User: A tyrosine on a loop of my target, a DUF2911 domain-containing protein from Cytophagales, sits among several helices' worth of contacts from a 64-residue minibinder. What do swaps in the binder do?

Target: MKYFILLIFLASFTQIEAQTNGASYKMSSNTVDEMDIVIKYERLKLNGRDVWGTEIPYNMVWKPGITKPPVLTIDRAAEIGQTKLTAGSYSIFTIPGNRYWTVMITPESEVYDQEKVLTTLQVPVKSTPGKVEQMQFSINNYGYVIFAWDNIHWSFEIDPL

Starting binder: NDKEKLVEYAAASNGGLTEEEKELLRSLLDKFVIMRKAKRKGELSEEEIEELEEIKRQIKKFLE

Modelled complex:
């Protein structure tokens, strides 16, 4: 029974992935003009909470997630804001605002250090048509990173060099 | 597909877009892709680089 043995091995592989320990993560990736972009971030749900201005205060540094900020990985040089970044991994930190957010890109770190900020972006906040339960980072083929969670979204460009 | 998704994202961000605005955005996105690739290859004149930057500003206005 060749197919029975194969099915057993496939089930084993899926169980191993389901049993990975630690943080619950999402990963978004795309290729933009031959540059691979990956954003790895923690899963985060509303779960009936009121997040903006309460659990997540305005005008204070917030790393999107629970314990670790999102990690942006690029495999080629790119321009973000007006700063040229080399290939590598970077952390995303934010300062939430009502009309604008500040988005800071730093070297990869779990802890925000304003002295190490490589580029800063002011991104206008837009309303979503409905609530977005699961926090989402996405990357389109035009090189825009789009954040959406709860009732807001914003975006910034990664420009391949 | 990604072009239409970005057009719908821009429409949602702006409380709707006219069909003329959507067609303009589609045209800008098509030209953006071509010119960005040419810039990376070193094939754009200084004037064409300025045109690309204007195209990017126009796309940004749709997304903001």
């Amino acid at each position: 029974m060749k197919y029975f043995i194969l099915l057993i091995f496939l089930a084993s592989f899926t169980q191993i992935e389901a049993q990975t320990n630690g943080a619950s993560y999402k990963m978004s990736s795309n290729t933009v003009d031959e540059m691979d972009i990956v954003i790895k971030y923690e899963r985060l749900k509303l779960n009936g909470r009121d997040v903006w201005g309460t659990e997540i205060p305005y005008n204070m540094v917030w790393k999107p997630g629970i314990t670790k900020p999102p990690v942006l990985t690029i495999d080629r040089a790119a321009e973000i804001g007006q700063t040229k970044l080399t290939a590598g991994s970077y952390s995303i930190f934010t300062i939430p605002g009502n009309r604008y957010w500040t988005v800071m890109i730093t070297p990869e770190s779990e802890v925000y250090d304003q002295e190490k900020v490589l580029t800063t972006l002011q991104v206008p906040v837009k309303s979503t048509p409905g609530k977005v339960e699961q926090m989402q980072f996405s990357i389109n083929n035009y090189g825009y990173v789009i954040f959406a969670w709860d009732n807001i979204h914003w975006s910034f460009e990664i420009d391949p060099l | 597909n990604d072009k239409e998704k970005l057009v719908e994202y821009a429409a949602a961000s702006n409380g709707g877009l006219t069909e003329e605005e959507k067609e303009l955005l589609r045209s800008l996105l098509d030209k953006f892709v071509i010119m960005r690739k040419a810039k990376r290859k070193g094939e754009l004149s200084e004037e064409e680089i300025e045109e690309l930057e204007e195209i990017k500003r126009q796309i940004k206005k749709f997304l903001e």

Model: That tyrosine is target Y142, met by the binder's first and second helices. All structures and binding effects here are computed, not measured. Each candidate is compared with the baseline, the best design so far.

User: Does binding survive D2E/I59K intact?

Model: No, it is predicted to weaken. In helix 1, E2 loses the hydrogen bond D2 makes to target N141. In helix 3, K59 trades packing on target Y144 for a hydrogen bond and takes over binder K56's salt bridge to target E157, so the added charge may bring little.

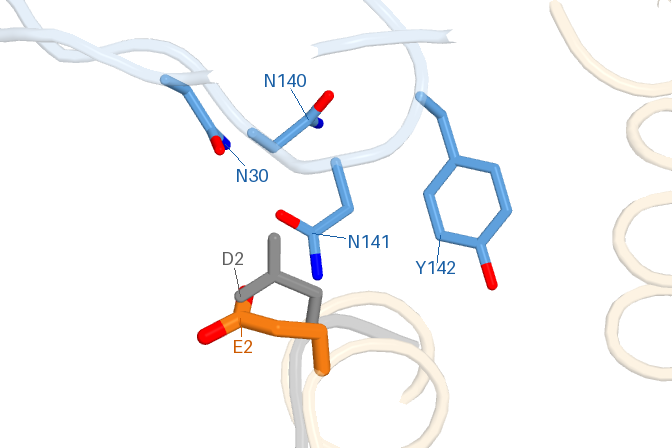
D2E near target N140, N141 and Y142, with the old side chain gray, the new orange and target residues blue. Here and below, any dashes link polar atoms that lie close in one sampled model; the text counts only contacts that most of the models share.

User: Should I expect E4D/A12S to boost binding?

Model: Yes, a large boost is predicted, making this the baseline. Position 4 has no steady contact either way. S12's hydroxyl, which alanine lacks, hydrogen-bonds to target H153 in place of binder Y9 and S13. Y9 gains packing on target K126 and W154, so serine plausibly frees the ring to settle differently.

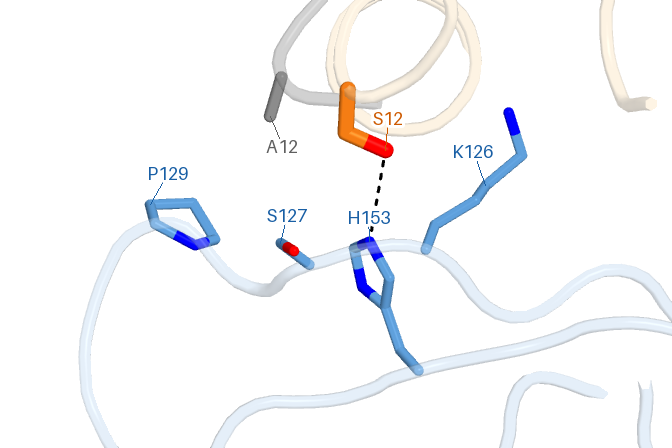
A12S near target K126, P129 and H153.

User: Is binding lost with L29E/R40N?

Model: Yes, predicted binding falls sharply, with no reliable placement. In helix 2, baseline L29 rests on target Y142 and R40 forms salt bridges with target D33 and E34. Charge beside the ring and lost charge beside the acids could both hurt.

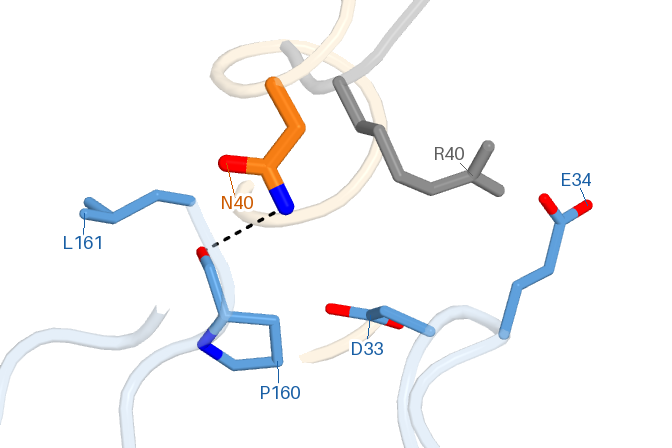
R40N near target D33 and E34.

User: Does K3R/S27A outperform the baseline?

Model: It does in the prediction, and becomes the baseline. The contacts don't explain why: R3 only grazes target Y142, where K3 packs, and position 27 has no steady contact before or after.

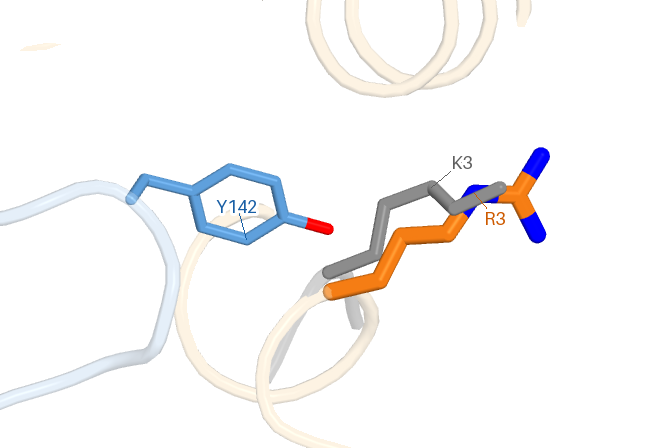
K3R near target Y142.

User: With R3K/S12A, would the complex be more or less stable?

Model: Much less stable, as modelled. Position 3 still just brushes target Y142. A12 packs on target P129 but cannot hydrogen-bond to target H153; binder Y9 resumes that bond and leaves target K126. This fits the idea that serine helps position Y9.

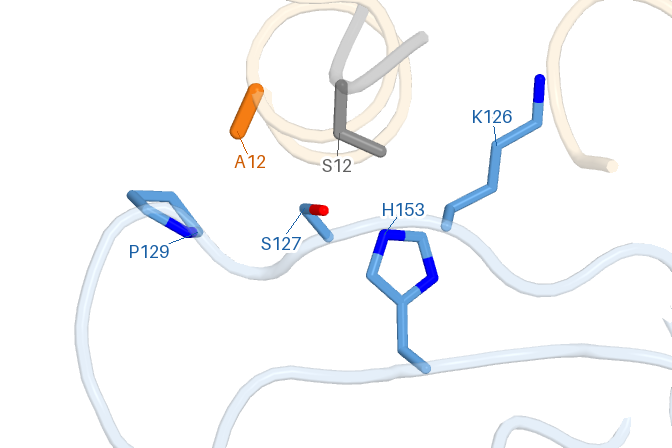
S12A near target P129 and H153.

User: Does binding survive D2S/R36Q intact?

Model: No, it is expected to weaken greatly, and the pose is uncertain. Baseline D2 hydrogen-bonds to target N141, while R36 in helix 2 bonds to the backbone of target N141 and Y142. Shorter, neutral replacements may not hold this loop.

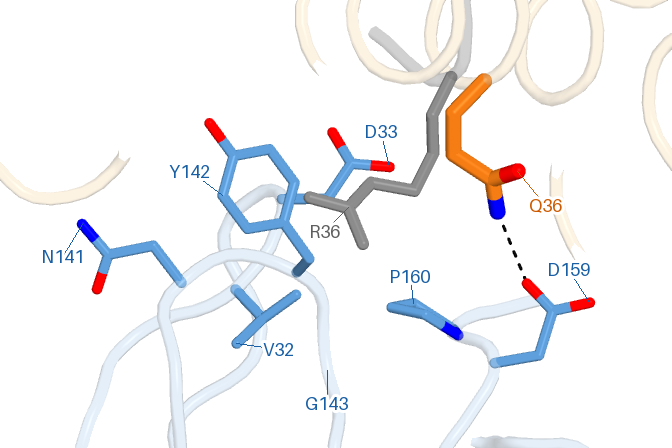
R36Q near target D33, N141 and Y142.

User: Should I expect Y9R/K37L to boost binding?

Model: No, expect a steep decline, with no dependable pose. Baseline Y9 lies against target K126, I146, H153 and W154 and hydrogen-bonds to target S155. Arginine would put a flexible positive chain beside a lysine. K37 hardly reaches target D33, making Y9R the likelier cause.

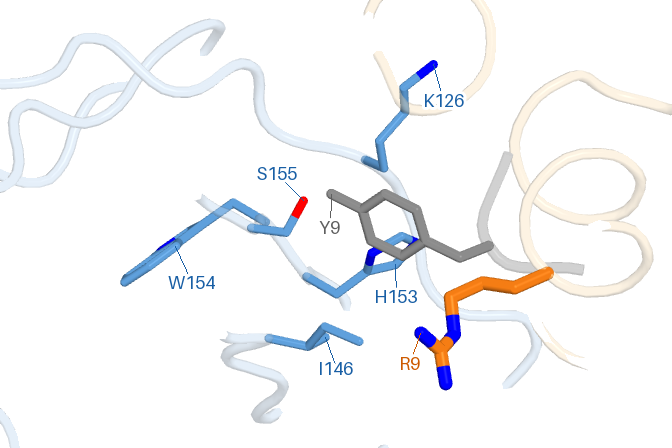
Y9R near target K126, I146, H153 and S155.

User: Is binding lost with S12G/E64Q?

Model: Yes, computed binding drops heavily. The terminal Q64 keeps its packing on target P124 and adds hydrogen bonds to target K126 and S155. But glycine cannot make serine's bond to target H153, and binder Y9 leaves target K126 and W154, which may outweigh those gains.

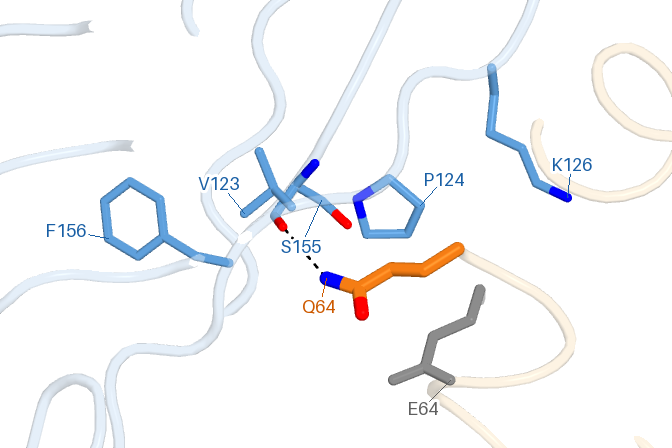
E64Q near target P124, K126 and S155.

User: Does L63V/E64R outperform the baseline?

Model: No, it is predicted to underperform by far. V63 still packs on target Y144, and R64 adds a salt bridge to target E157 and a bond to target Q122. Yet binder Y9 again loses target K126 and W154, so changes at the tail may disturb helix 1's fit.

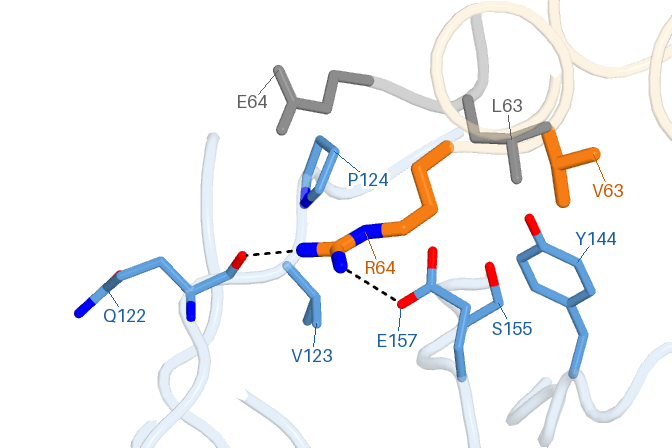
L63V/E64R near target Q122, P124, Y144 and E157.

User: Would Y9T/S13Y make the complex more or less stable?

Model: Far less stable in the model, which finds no convincing arrangement. Threonine keeps a hydroxyl but probably lacks tyrosine's reach to target S155. Baseline S13, in the loop after helix 1, hydrogen-bonds to target K126, where a bulky ring might not fit.

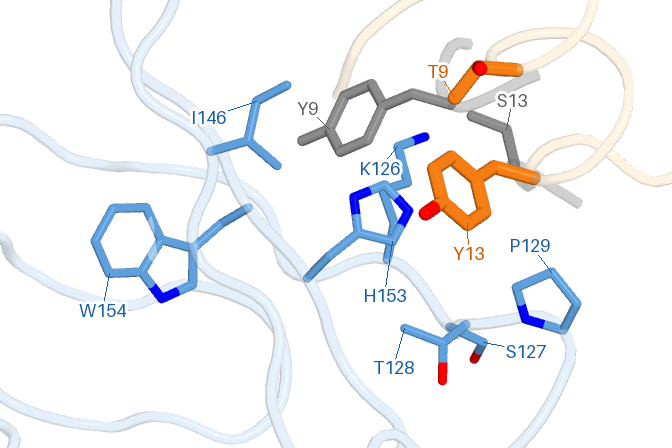
Y9T/S13Y near target K126, I146 and H153.

User: Does binding survive Y9M/I59L intact?

Model: No, predicted binding is much weaker and the binder shifts. M9 keeps none of tyrosine's steady contacts, L59 only skims target Y144, and binder S12 loses target H153. A flexible hydrophobic chain seems a poor substitute for the ring.

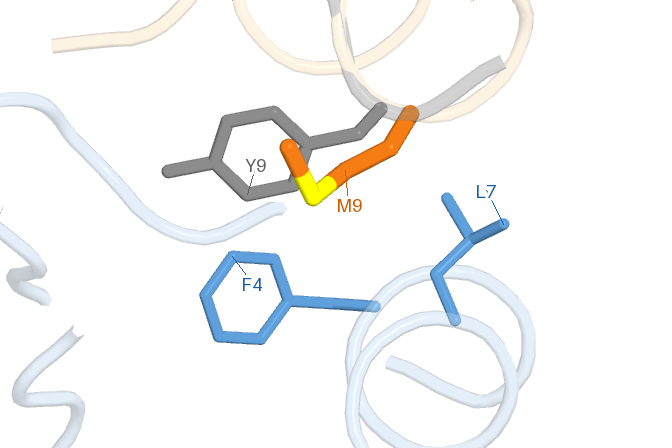
Y9M, with the old binder laid onto the new pose, and target F4 and L7.

User: Should I expect R3D/L6M to boost binding?

Model: No, a large decline is expected, with the placement in doubt. Baseline L6 packs on target Y142, which R3 scarcely contacts. Methionine's different shape or the charge reversal could be responsible.

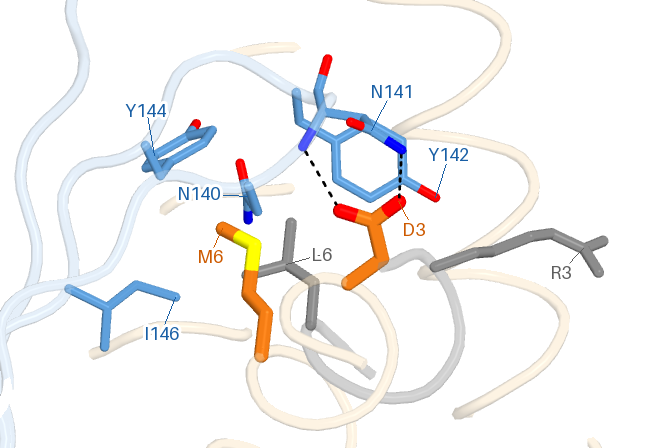
R3D/L6M near target N140, Y142 and Y144.

User: Is binding lost with Y9H/S12F?

Model: Yes, it declines steeply in the prediction, leaving no trustworthy pose. Histidine is aromatic but shorter, and may miss target S155. Phenylalanine puts bulk where serine hydrogen-bonds to target H153.

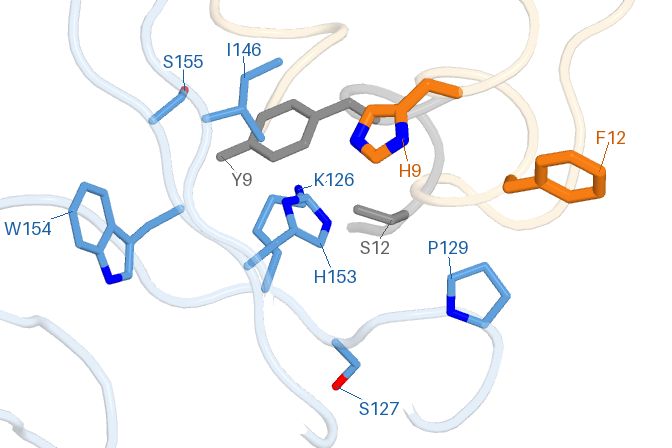
Y9H/S12F near target K126, H153 and S155.

User: Does L6E/Y9L outperform the baseline?

Model: No, it is predicted to fall far short, without a settled pose. Glutamate brings charge to leucine's hydrophobic contact with target Y142, and L9 lacks both the ring and the hydroxyl that Y9 offers around target S155.

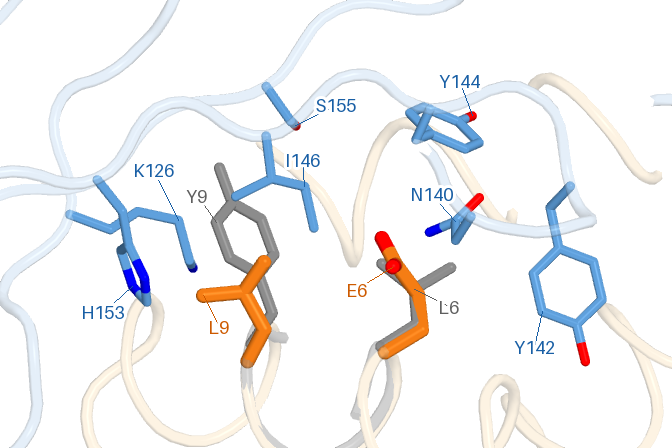
L6E/Y9L laid onto the baseline's pose, near target Y142, I146 and S155.

User: With F32V/R40N, is the complex more or less stable?

Model: Much less stable, by prediction. V32 still packs on target Y142, though with a smaller side chain. N40 loses arginine's salt bridges to target D33 and E34. Binder R36 picks up target D33, apparently without making up the loss.

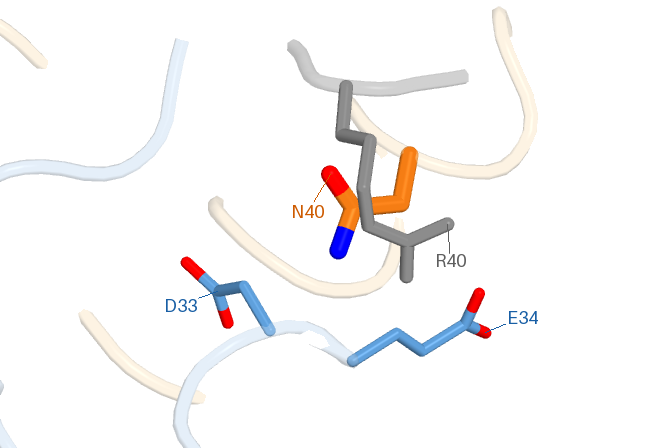
R40N near target D33 and E34.

User: Does binding survive R3F/F62Y intact?

Model: No, modelled binding weakens greatly and the pose is unreliable. Baseline R3 and F62 make only glancing contact with target Y142 and K126, respectively, so the contacts leave this unexplained.

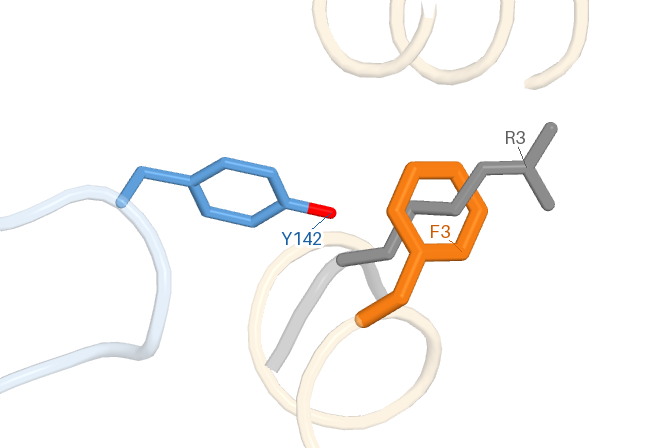
R3F near target Y142.

User: Should I expect R40D/F62Y to boost binding?

Model: No, expect a sharp decline. D40 replaces arginine's salt bridges with a negative charge near target E34, a likely repulsion, and binder I59 loses target Y144. Y62 remains marginal against target K126, though its part cannot be separated.

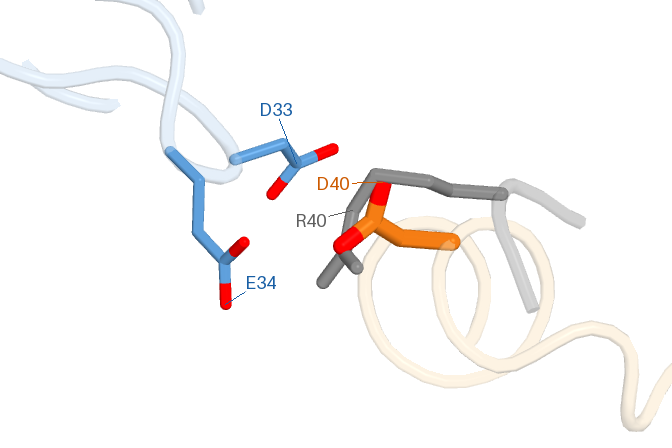
R40D near target D33 and E34.

User: Is binding lost with R3K/L17F?

Model: Yes, the predicted loss is large. K3 only brushes target Y142, and loop position 17 has no steady contact either way. Still, the binder shifts, Y9 leaves target K126 and D2 leaves target N140. Direct contacts at the swapped positions don't account for that.

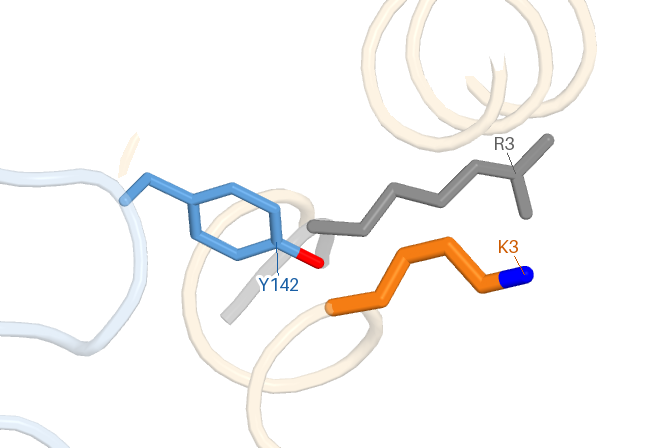
R3K near target Y142.

User: Which design comes out best, and what does this target want?

Model: The best carries K3R/E4D/A12S/S27A, with a confidently modelled interface and predicted binding far better than the start's.

Final binder: NDRDKLVEYAASSNGGLTEEEKELLRALLDKFVIMRKAKRKGELSEEEIEELEEIKRQIKKFLE

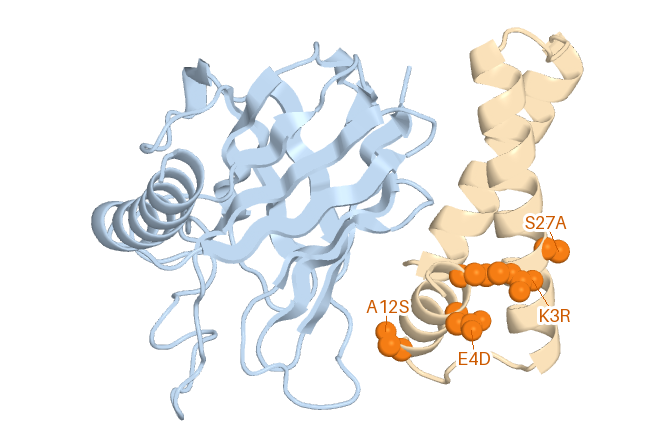
The final complex, target pale blue and binder pale orange, with changed side chains as orange spheres.

Model: Because the swaps come in pairs, preferences at single positions are inferences. The predictions favor tyrosine at binder position 9, spanning target K126, I146, H153, W154 and S155, with a small hydroxyl at 12 bonding to target H153. They favor hydrophobic binder L6, L29, F32 and V33 around target Y142, and I59 and L63 on target Y144. Binder D2 and R36 supply hydrogen bonds to the loop at target N141, while positive R40 meets target D33 and E34, and K56 meets target D159. Arginine is favored at binder position 3, for unclear reasons.

The predictions argue against replacing binder Y9 or S12, putting acids at binder positions 6 or 29, removing the positive charge at 40, or adding contacts at the tail at the expense of Y9's fit.